The surface this binder covers on L-rhamnose mutarotase, from the Terrabacteria group, is mostly helical. A short loop presents an alanine and a tryptophan, and the helices around it mix hydrophobic side chains with glutamates, arginines and a lysine. The binder is a 123-residue nanobody, with three variable loops (CDR1, CDR2 and CDR3) on a supporting framework.

Target sequence: MKIGLHTRLKPGAEERYEEYHRAVWPEVLEGIRRVGISKYVIFRDGLDLFHFIECDDYDHAIAELARSPLNQKWEAEMAPMTTVAHDFSGKGSDRMSLIFEL

Starting nanobody: EVQLLESGGGEVQPGGSLRLSCAASGFTINKYAVSWYRQAPGKQREWVSTISLYGTTLYAESVKGRFTISRDNAKNTLYLQMSSLRAEDTAVYYCARFQFIPTRNSARADTVWGQGTLVTVKP

Predicted starting complex, target first:
Amino acid sequence: MKIGLHTRLKPGAEERYEEYHRAVWPEVLEGIRRVGISKYVIFRDGLDLFHFIECDDYDHAIAELARSPLNQKWEAEMAPMTTVAHDFSGKGSDRMSLIFEL
Amino acid sequence: EVQLLESGGGEVQPGGSLRLSCAASGFTINKYAVSWYRQAPGKQREWVSTISLYGTTLYAESVKGRFTISRDNAKNTLYLQMSSLRAEDTAVYYCARFQFIPTRNSARADTVWGQGTLVTVKP
């Protein structure tokens, strides 16, 4: 599956957000791989963040991450920097439509 | 030159304590996520603990409550305080600095490893 997400930073949070992602906790990376995510890329354009994810079963992956105390800790450190956060509830409020694939 | 040098390993009785040190040179330790890993004979290297650049501490379930990660920024040194040691804690312990280096087209993982220090828990 290919998943696109759109999230958004608070004004002034750009540098701190990038610092966190330069030094992502290795355990967070391990956890992402363990739930079946094989690729995860984030692009930033101003305050807008665009996430590209490849995985076998995204609904399963986000359900497992939502229950993970490690992911909850990471997300708690991300939350002060965002006006639109990654949606782990399964409602897909952050999901973009895939309109073309070559 | 970026280097990590572990020390403080040795032999200890079950239930005993040790403190491992990891001296960092060529970089400032509190600007990175820094971790302890261990490798027992015949096993894969496993994660033990991490301290983030902002001071958040994380532990593997197998060591939670027994091990404490810390750092001394003035000495540029990472620590692992180990207590209530068990036979299964016998391993070579490594410290590591982890980061991603962004390039124009990607972000590349960059990990620096120490040479390791042996911890042996005797019967």

Every structure and binding outcome here is a prediction, with no experiment behind it. Numbering runs sequentially along each chain and follows no antibody scheme. Each mutant makes one or two swaps in the incumbent, the best nanobody so far, and is compared with it.

Y54E changes a CDR2 tyrosine that rests against the target's R16 and Y20 and hydrogen-bonds to its E19. Under this swap, predicted affinity moves downward. The mutant has no reliable pose, so its contacts cannot be read, but a carboxylate beside E19 would plausibly be repelled.

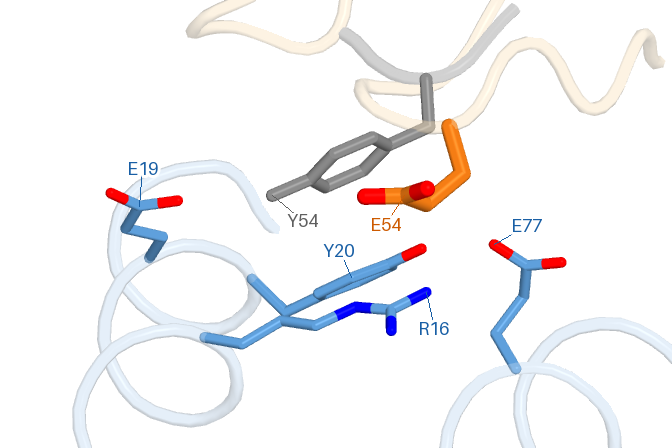
Y54E is shown with the old side chain in gray, the new one in orange, and target residues R16, E19, Y20 and E77 in blue. Each close-up shows one of several predicted models, with close polar atoms joined by dashes; the discussion ignores those that don't recur across predictions.

Y54D replaces the same tyrosine, with the same partners, by a shorter acid. The likely effect is that modelled binding gets weaker. Again the nanobody cannot be placed with confidence. Two acids of different lengths fare alike, which suggests that negative charge is unwelcome here.

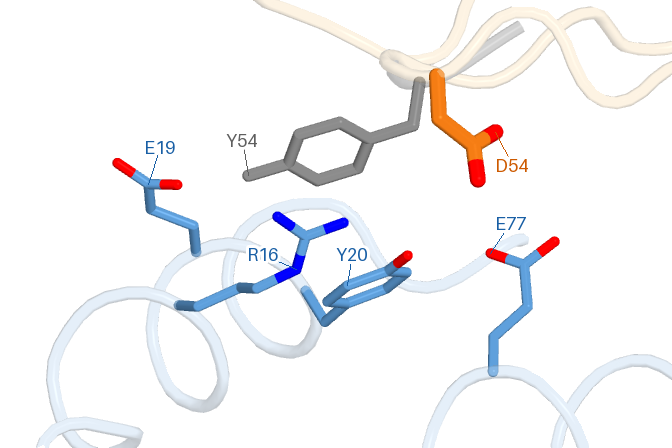
Y54D, laid onto the earlier design's pose, is shown with target residues R16, E19, Y20 and E77.

T50R and L53W come together in CDR2, where T50 hydrogen-bonds to the target's E27 and L53 lies against its A23. If the binder takes on both, its engagement with the target is expected to be impaired. No dependable structure emerges. Arginine near a glutamate looks attractive on paper, but both swaps add bulk, and either could crowd the interface.

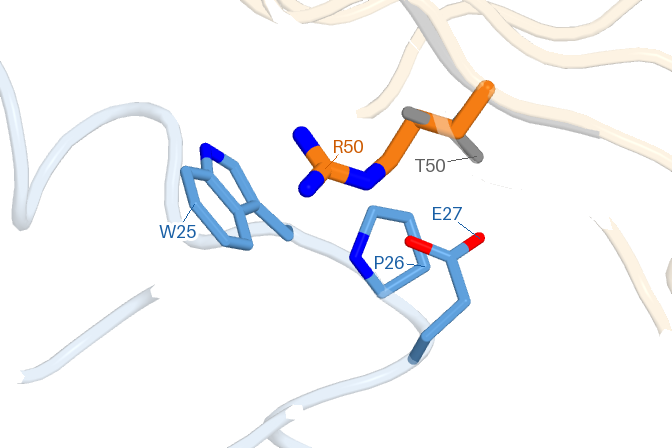
T50R, laid onto the earlier design's pose, is shown with target residues W25, P26 and E27.

L58Y alters a CDR2 leucine nestled against the target's W25, L70 and K73. This mutant is predicted to be affinity-lowering. Its placement is uncertain, though one reasonable guess is that the long, rigid tyrosine does not fit among those neighbors.

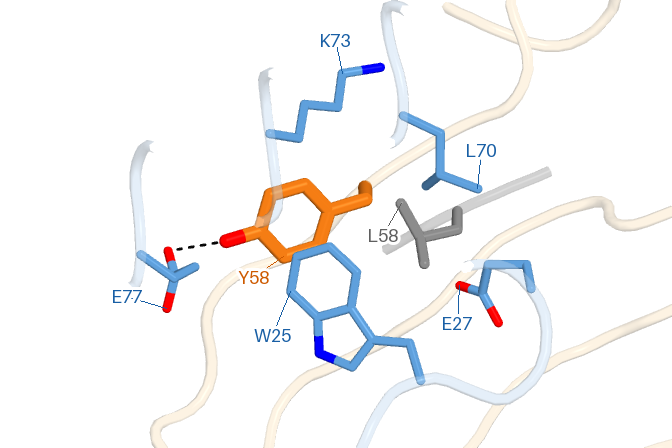
L58Y is shown with target residues W25, E27, L70, K73 and E77.

Q99K concerns a CDR3 glutamine that only grazes the target's R22. Computed affinity is roughly maintained, and the starting design remains the incumbent. The lysine also just brushes R22, while the binder's L53 picks up contact with the target's E19. A side chain this peripheral probably has little influence.

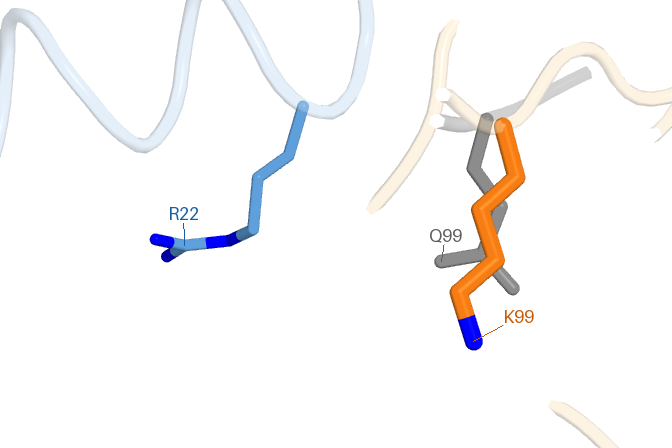
Q99K is shown with target residue R22.

L53V and F98L shrink two hydrophobic residues: L53, against the target's A23, and F98 in CDR3, against its P26 and L29. The predicted outcome is weaker binding. There is no trustworthy pose to inspect. Smaller side chains may leave gaps, but the cost cannot be assigned to either swap.

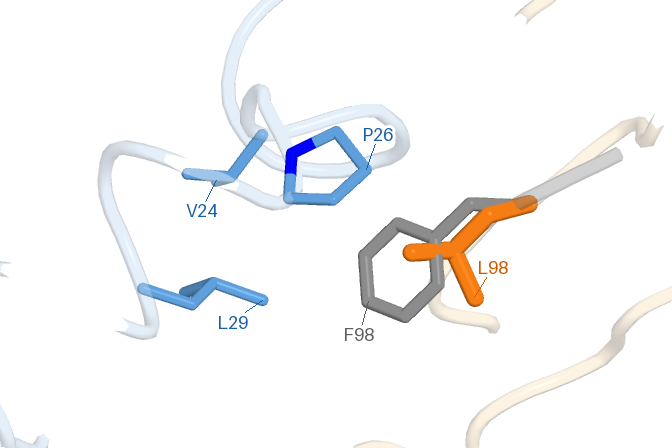
F98L is shown with target residues V24, P26 and L29.

A33T changes a CDR1 alanine that scarcely reaches the target's A23 and P26. Under this swap, predicted affinity moves upward, and the mutant becomes the incumbent. T33 hydrogen-bonds to the backbone of A23, although the binder's L53 loses its contact with that residue. The likely benefit is that a small hydroxyl-bearing side chain turns a near miss into a directional bond.

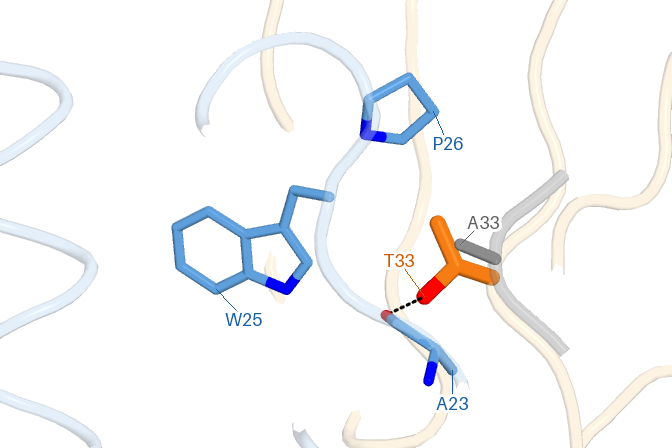
A33T is shown with target residues A23, W25 and P26.

A109E puts an acid at a CDR3 position that has no consistent contact with the target. The likely effect is that modelled binding gets stronger, so the swap is carried forward. E109 has no steady partner either. Elsewhere, the binder's L53 and F100 gain packing against the target's A23 and V24, respectively. The effect may be indirect, since contacts at the swapped position do not explain it.

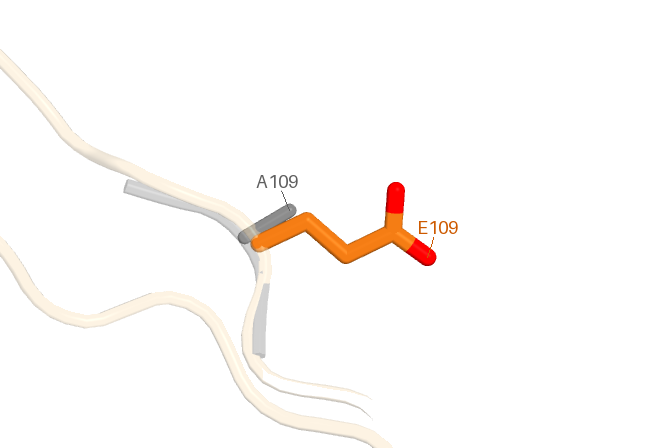
A109E is shown with no target residue close enough to be drawn.

L53R and Y54T replace neighbors in CDR2. In the incumbent, L53 touches the target's E19 and A23, while Y54 meets its R16 and Y20 and bonds to E19. With both swaps, engagement is expected to be severely impaired. The mutant has no credible pose. Losing two adjacent packing surfaces may unseat the loop, though their separate shares are unknown.

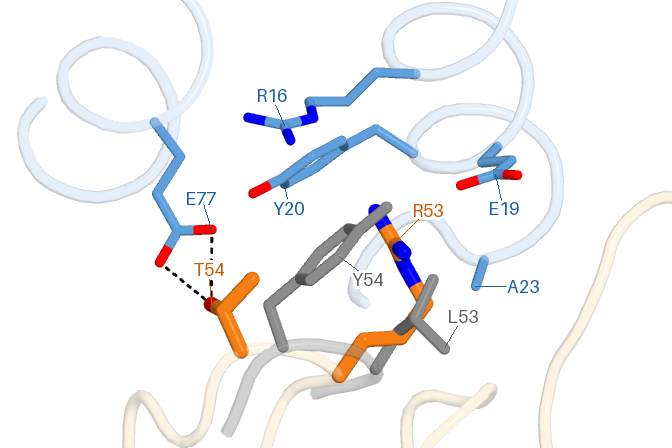
L53R and Y54T are shown with target residues R16, E19, Y20, A23 and E77.

S35A and L58D change a CDR1 serine with no regular target partner and the leucine that contacts the target's W25, L70 and K73. The pair is predicted to be strongly affinity-lowering. Its binding geometry is unresolved. Stripping water from an aspartate beside W25 and L70 could be costly, but an effect of S35A on the nanobody itself cannot be excluded.

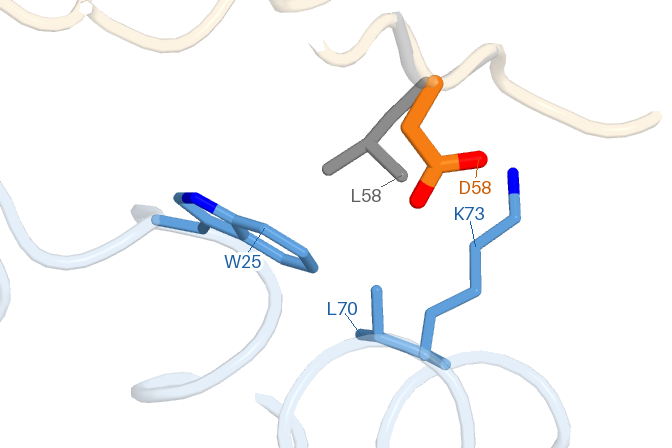
L58D, laid onto the earlier design's pose, is shown with target residues W25, L70 and K73.

P102I replaces a CDR3 proline that leans on the target's R22. Computed affinity increases, and this mutant takes over as incumbent. I102 still leans on R22, while the binder's E109 now forms a salt bridge with the target's R33 and its F100 loses contact with the target's V24. Proline restricts the backbone, so removing it may let CDR3 settle with E109 in reach of a partner. A swap can matter well beyond its own contacts.

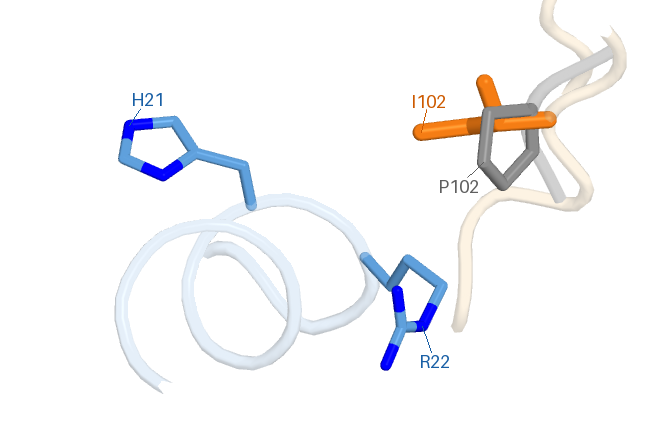
P102I is shown with target residues H21 and R22.

F98W enlarges a ring that currently covers the target's V24, P26 and L29. The predicted outcome is no real change in binding, so F98 stays. Tryptophan keeps P26 and L29 and trades V24 for the target's A23. This patch seems to accept either aromatic without rewarding the extra size.

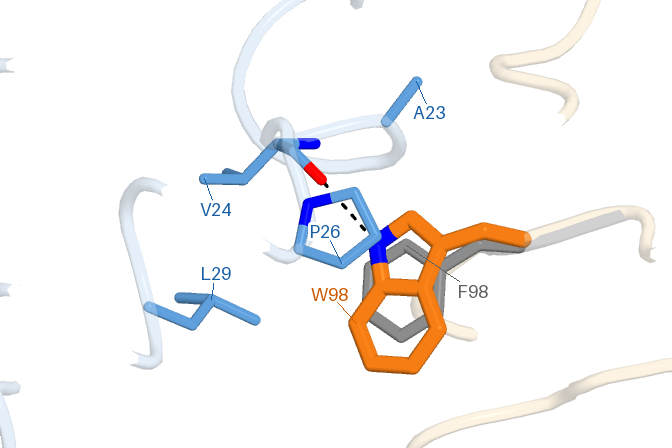
F98W is shown with target residues A23, V24, P26 and L29.

T50K and Y54Q replace the threonine bonded to the target's E27 and the tyrosine engaging its R16, E19 and Y20. Under these swaps, predicted affinity moves sharply downward. No pose is firm enough to interpret. Both mutants with a long positive side chain at binder position 50 fare poorly, which hints at limited room, but each carries a second swap.

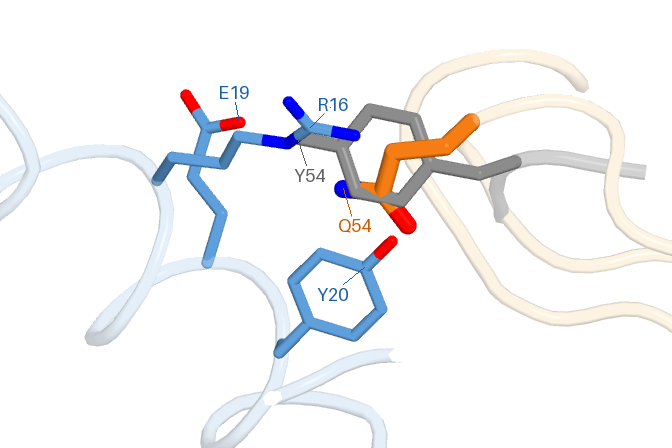
Y54Q is shown with target residues R16, E19 and Y20.

T56W changes a CDR2 threonine that sits against the target's W25 and hydrogen-bonds to its E77. The likely effect is that modelled binding gets much weaker. Tryptophan keeps both interactions and adds packing on the target's K73 and E77, but the binder's L53 and F98 lose the target's E19 and V24, respectively. The large ring may shift the whole nanobody, so richer local contact can mislead.

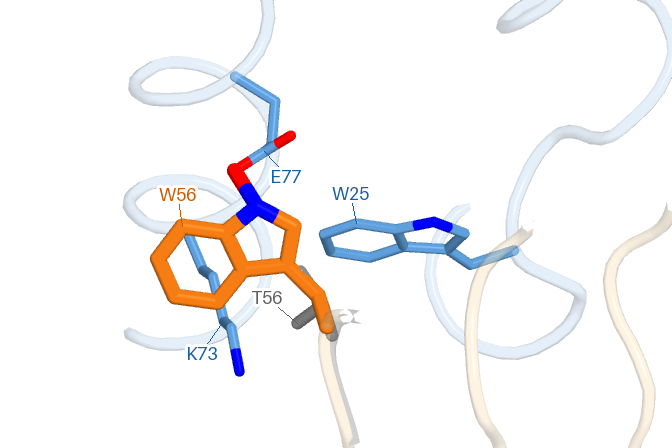
T56W is shown with target residues W25, K73 and E77.

Y54I puts a branched hydrocarbon in place of the tyrosine that contacts the target's R16 and Y20 and bonds to its E19. If the binder takes on this swap, its engagement is expected to be impaired. I54 touches the target's Y20 and E77, and the binder's T33 and L53 gain contact with the target's W25 and Y20, respectively. These apparently fail to repay the lost R16 contact and E19 hydrogen bond.

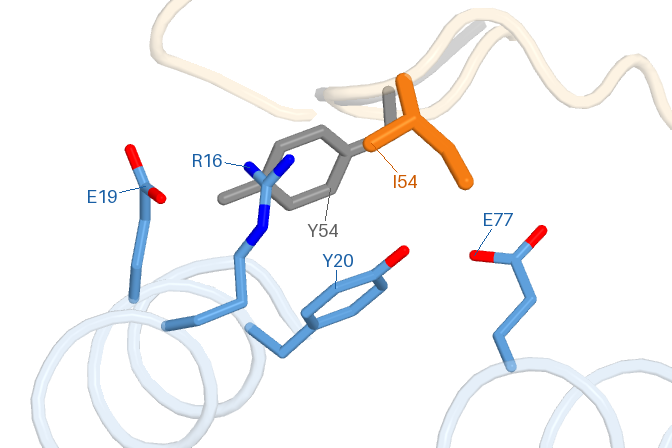
Y54I is shown with target residues R16, E19, Y20 and E77.

E109Y replaces the glutamate paired with the target's R33. This mutant is predicted to be affinity-lowering. Y109 hydrogen-bonds to the backbone of the target's V24 and lies against its L29, and the binder's T56 gains packing on the target's E77. However, the salt bridge is gone, the binder's F98 loses V24 and L29, and its F100 also loses L29. The tyrosine probably competes with its own loop's phenylalanines for one patch.

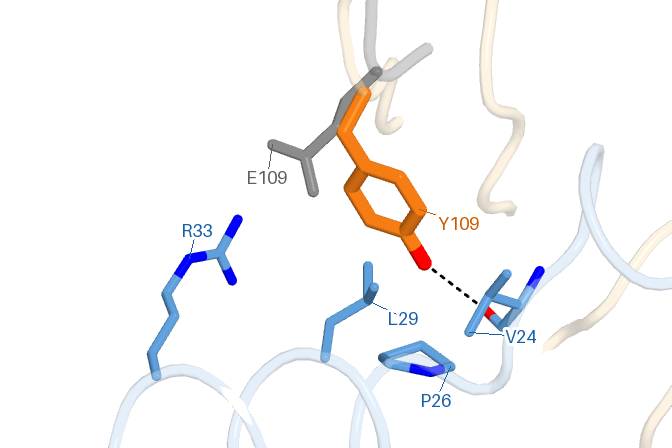
E109Y is shown with target residues V24, P26, L29 and R33.

Y54Q and L58G change the tyrosine facing the target's R16, E19 and Y20 and the leucine facing its W25, L70 and K73. Computed affinity increases, and both swaps enter the incumbent. Q54 retains the E19 hydrogen bond and the Y20 contact, while G58 hardly reaches K73. The binder's framework becomes more involved: Y37 bonds to the target's E30, and W47 meets the target's L70. The binder's T56 also gains packing on the target's E77.

Perhaps removing the leucine lets the framework approach, while glutamine preserves a hydrogen-bond donor. Neither swap is tested alone, so the credit belongs to the pair. Because Y54Q is tolerated here, T50K becomes the likelier culprit in their earlier pairing.

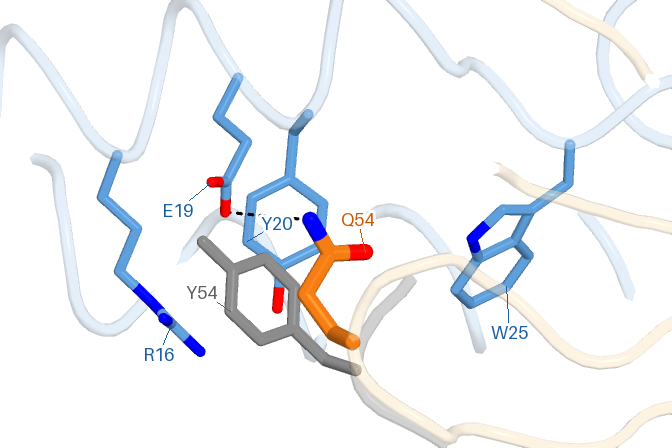
Y54Q is shown with target residues R16, E19, Y20 and W25.

L53I exchanges the leucine against the target's E19 and A23 for its isomer. The predicted outcome is a loss of binding strength, and L53 stays. Isoleucine touches the same residues, so the contacts leave the result unexplained. Branching nearer the backbone may suit this loop less well.

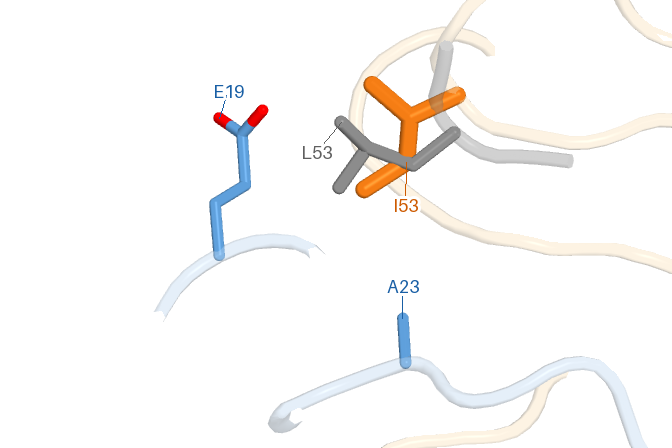
L53I is shown with target residues E19 and A23.

The best design overall carries A33T, Y54Q, L58G, P102I and A109E. Its predicted binding is far better than the starting nanobody's, with moderate confidence in the modelled interface.

Final nanobody: EVQLLESGGGEVQPGGSLRLSCAASGFTINKYTVSWYRQAPGKQREWVSTISLQGTTGYAESVKGRFTISRDNAKNTLYLQMSSLRAEDTAVYYCARFQFIITRNSAREDTVWGQGTLVTVKP

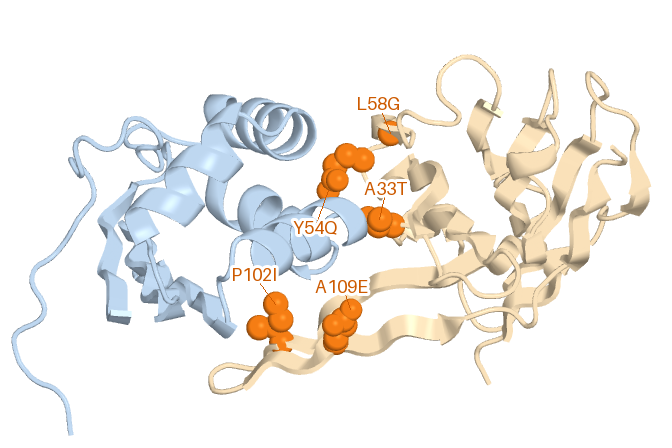
The final complex is shown with the target in pale blue, the binder in pale orange, and the side chains that differ from the start as orange spheres.

Against this target, the predictions favor a binder whose CDR2 offers modestly sized, neutral hydrogen-bonding groups to the target's glutamates: T50 to E27, Q54 to E19 and T56 to E77. Position 54 appears to want a donor that also covers the target's Y20, either tyrosine or, alongside G58, glutamine. Leucine is preferred at binder position 53, while S52 rests on the target's W25 and the backbone of T57 bonds to its K73. Nearby, the binder's T33 reaches the backbone of the target's A23, and framework residues Y37 and W47 engage the target's E30, E27 and L70.

In CDR3, the predictions favor an aromatic at 98 over the target's P26, F100 against its R22 and L29 with a backbone bond to R22, isoleucine over proline at 102, and glutamate at 109 opposite the target's R33. They disfavor acids or isoleucine at binder position 54, and bulky rings at 56, 58 and 109. Long positive side chains at 50 and aspartate at 58 also look worth avoiding, although that evidence comes only from paired swaps.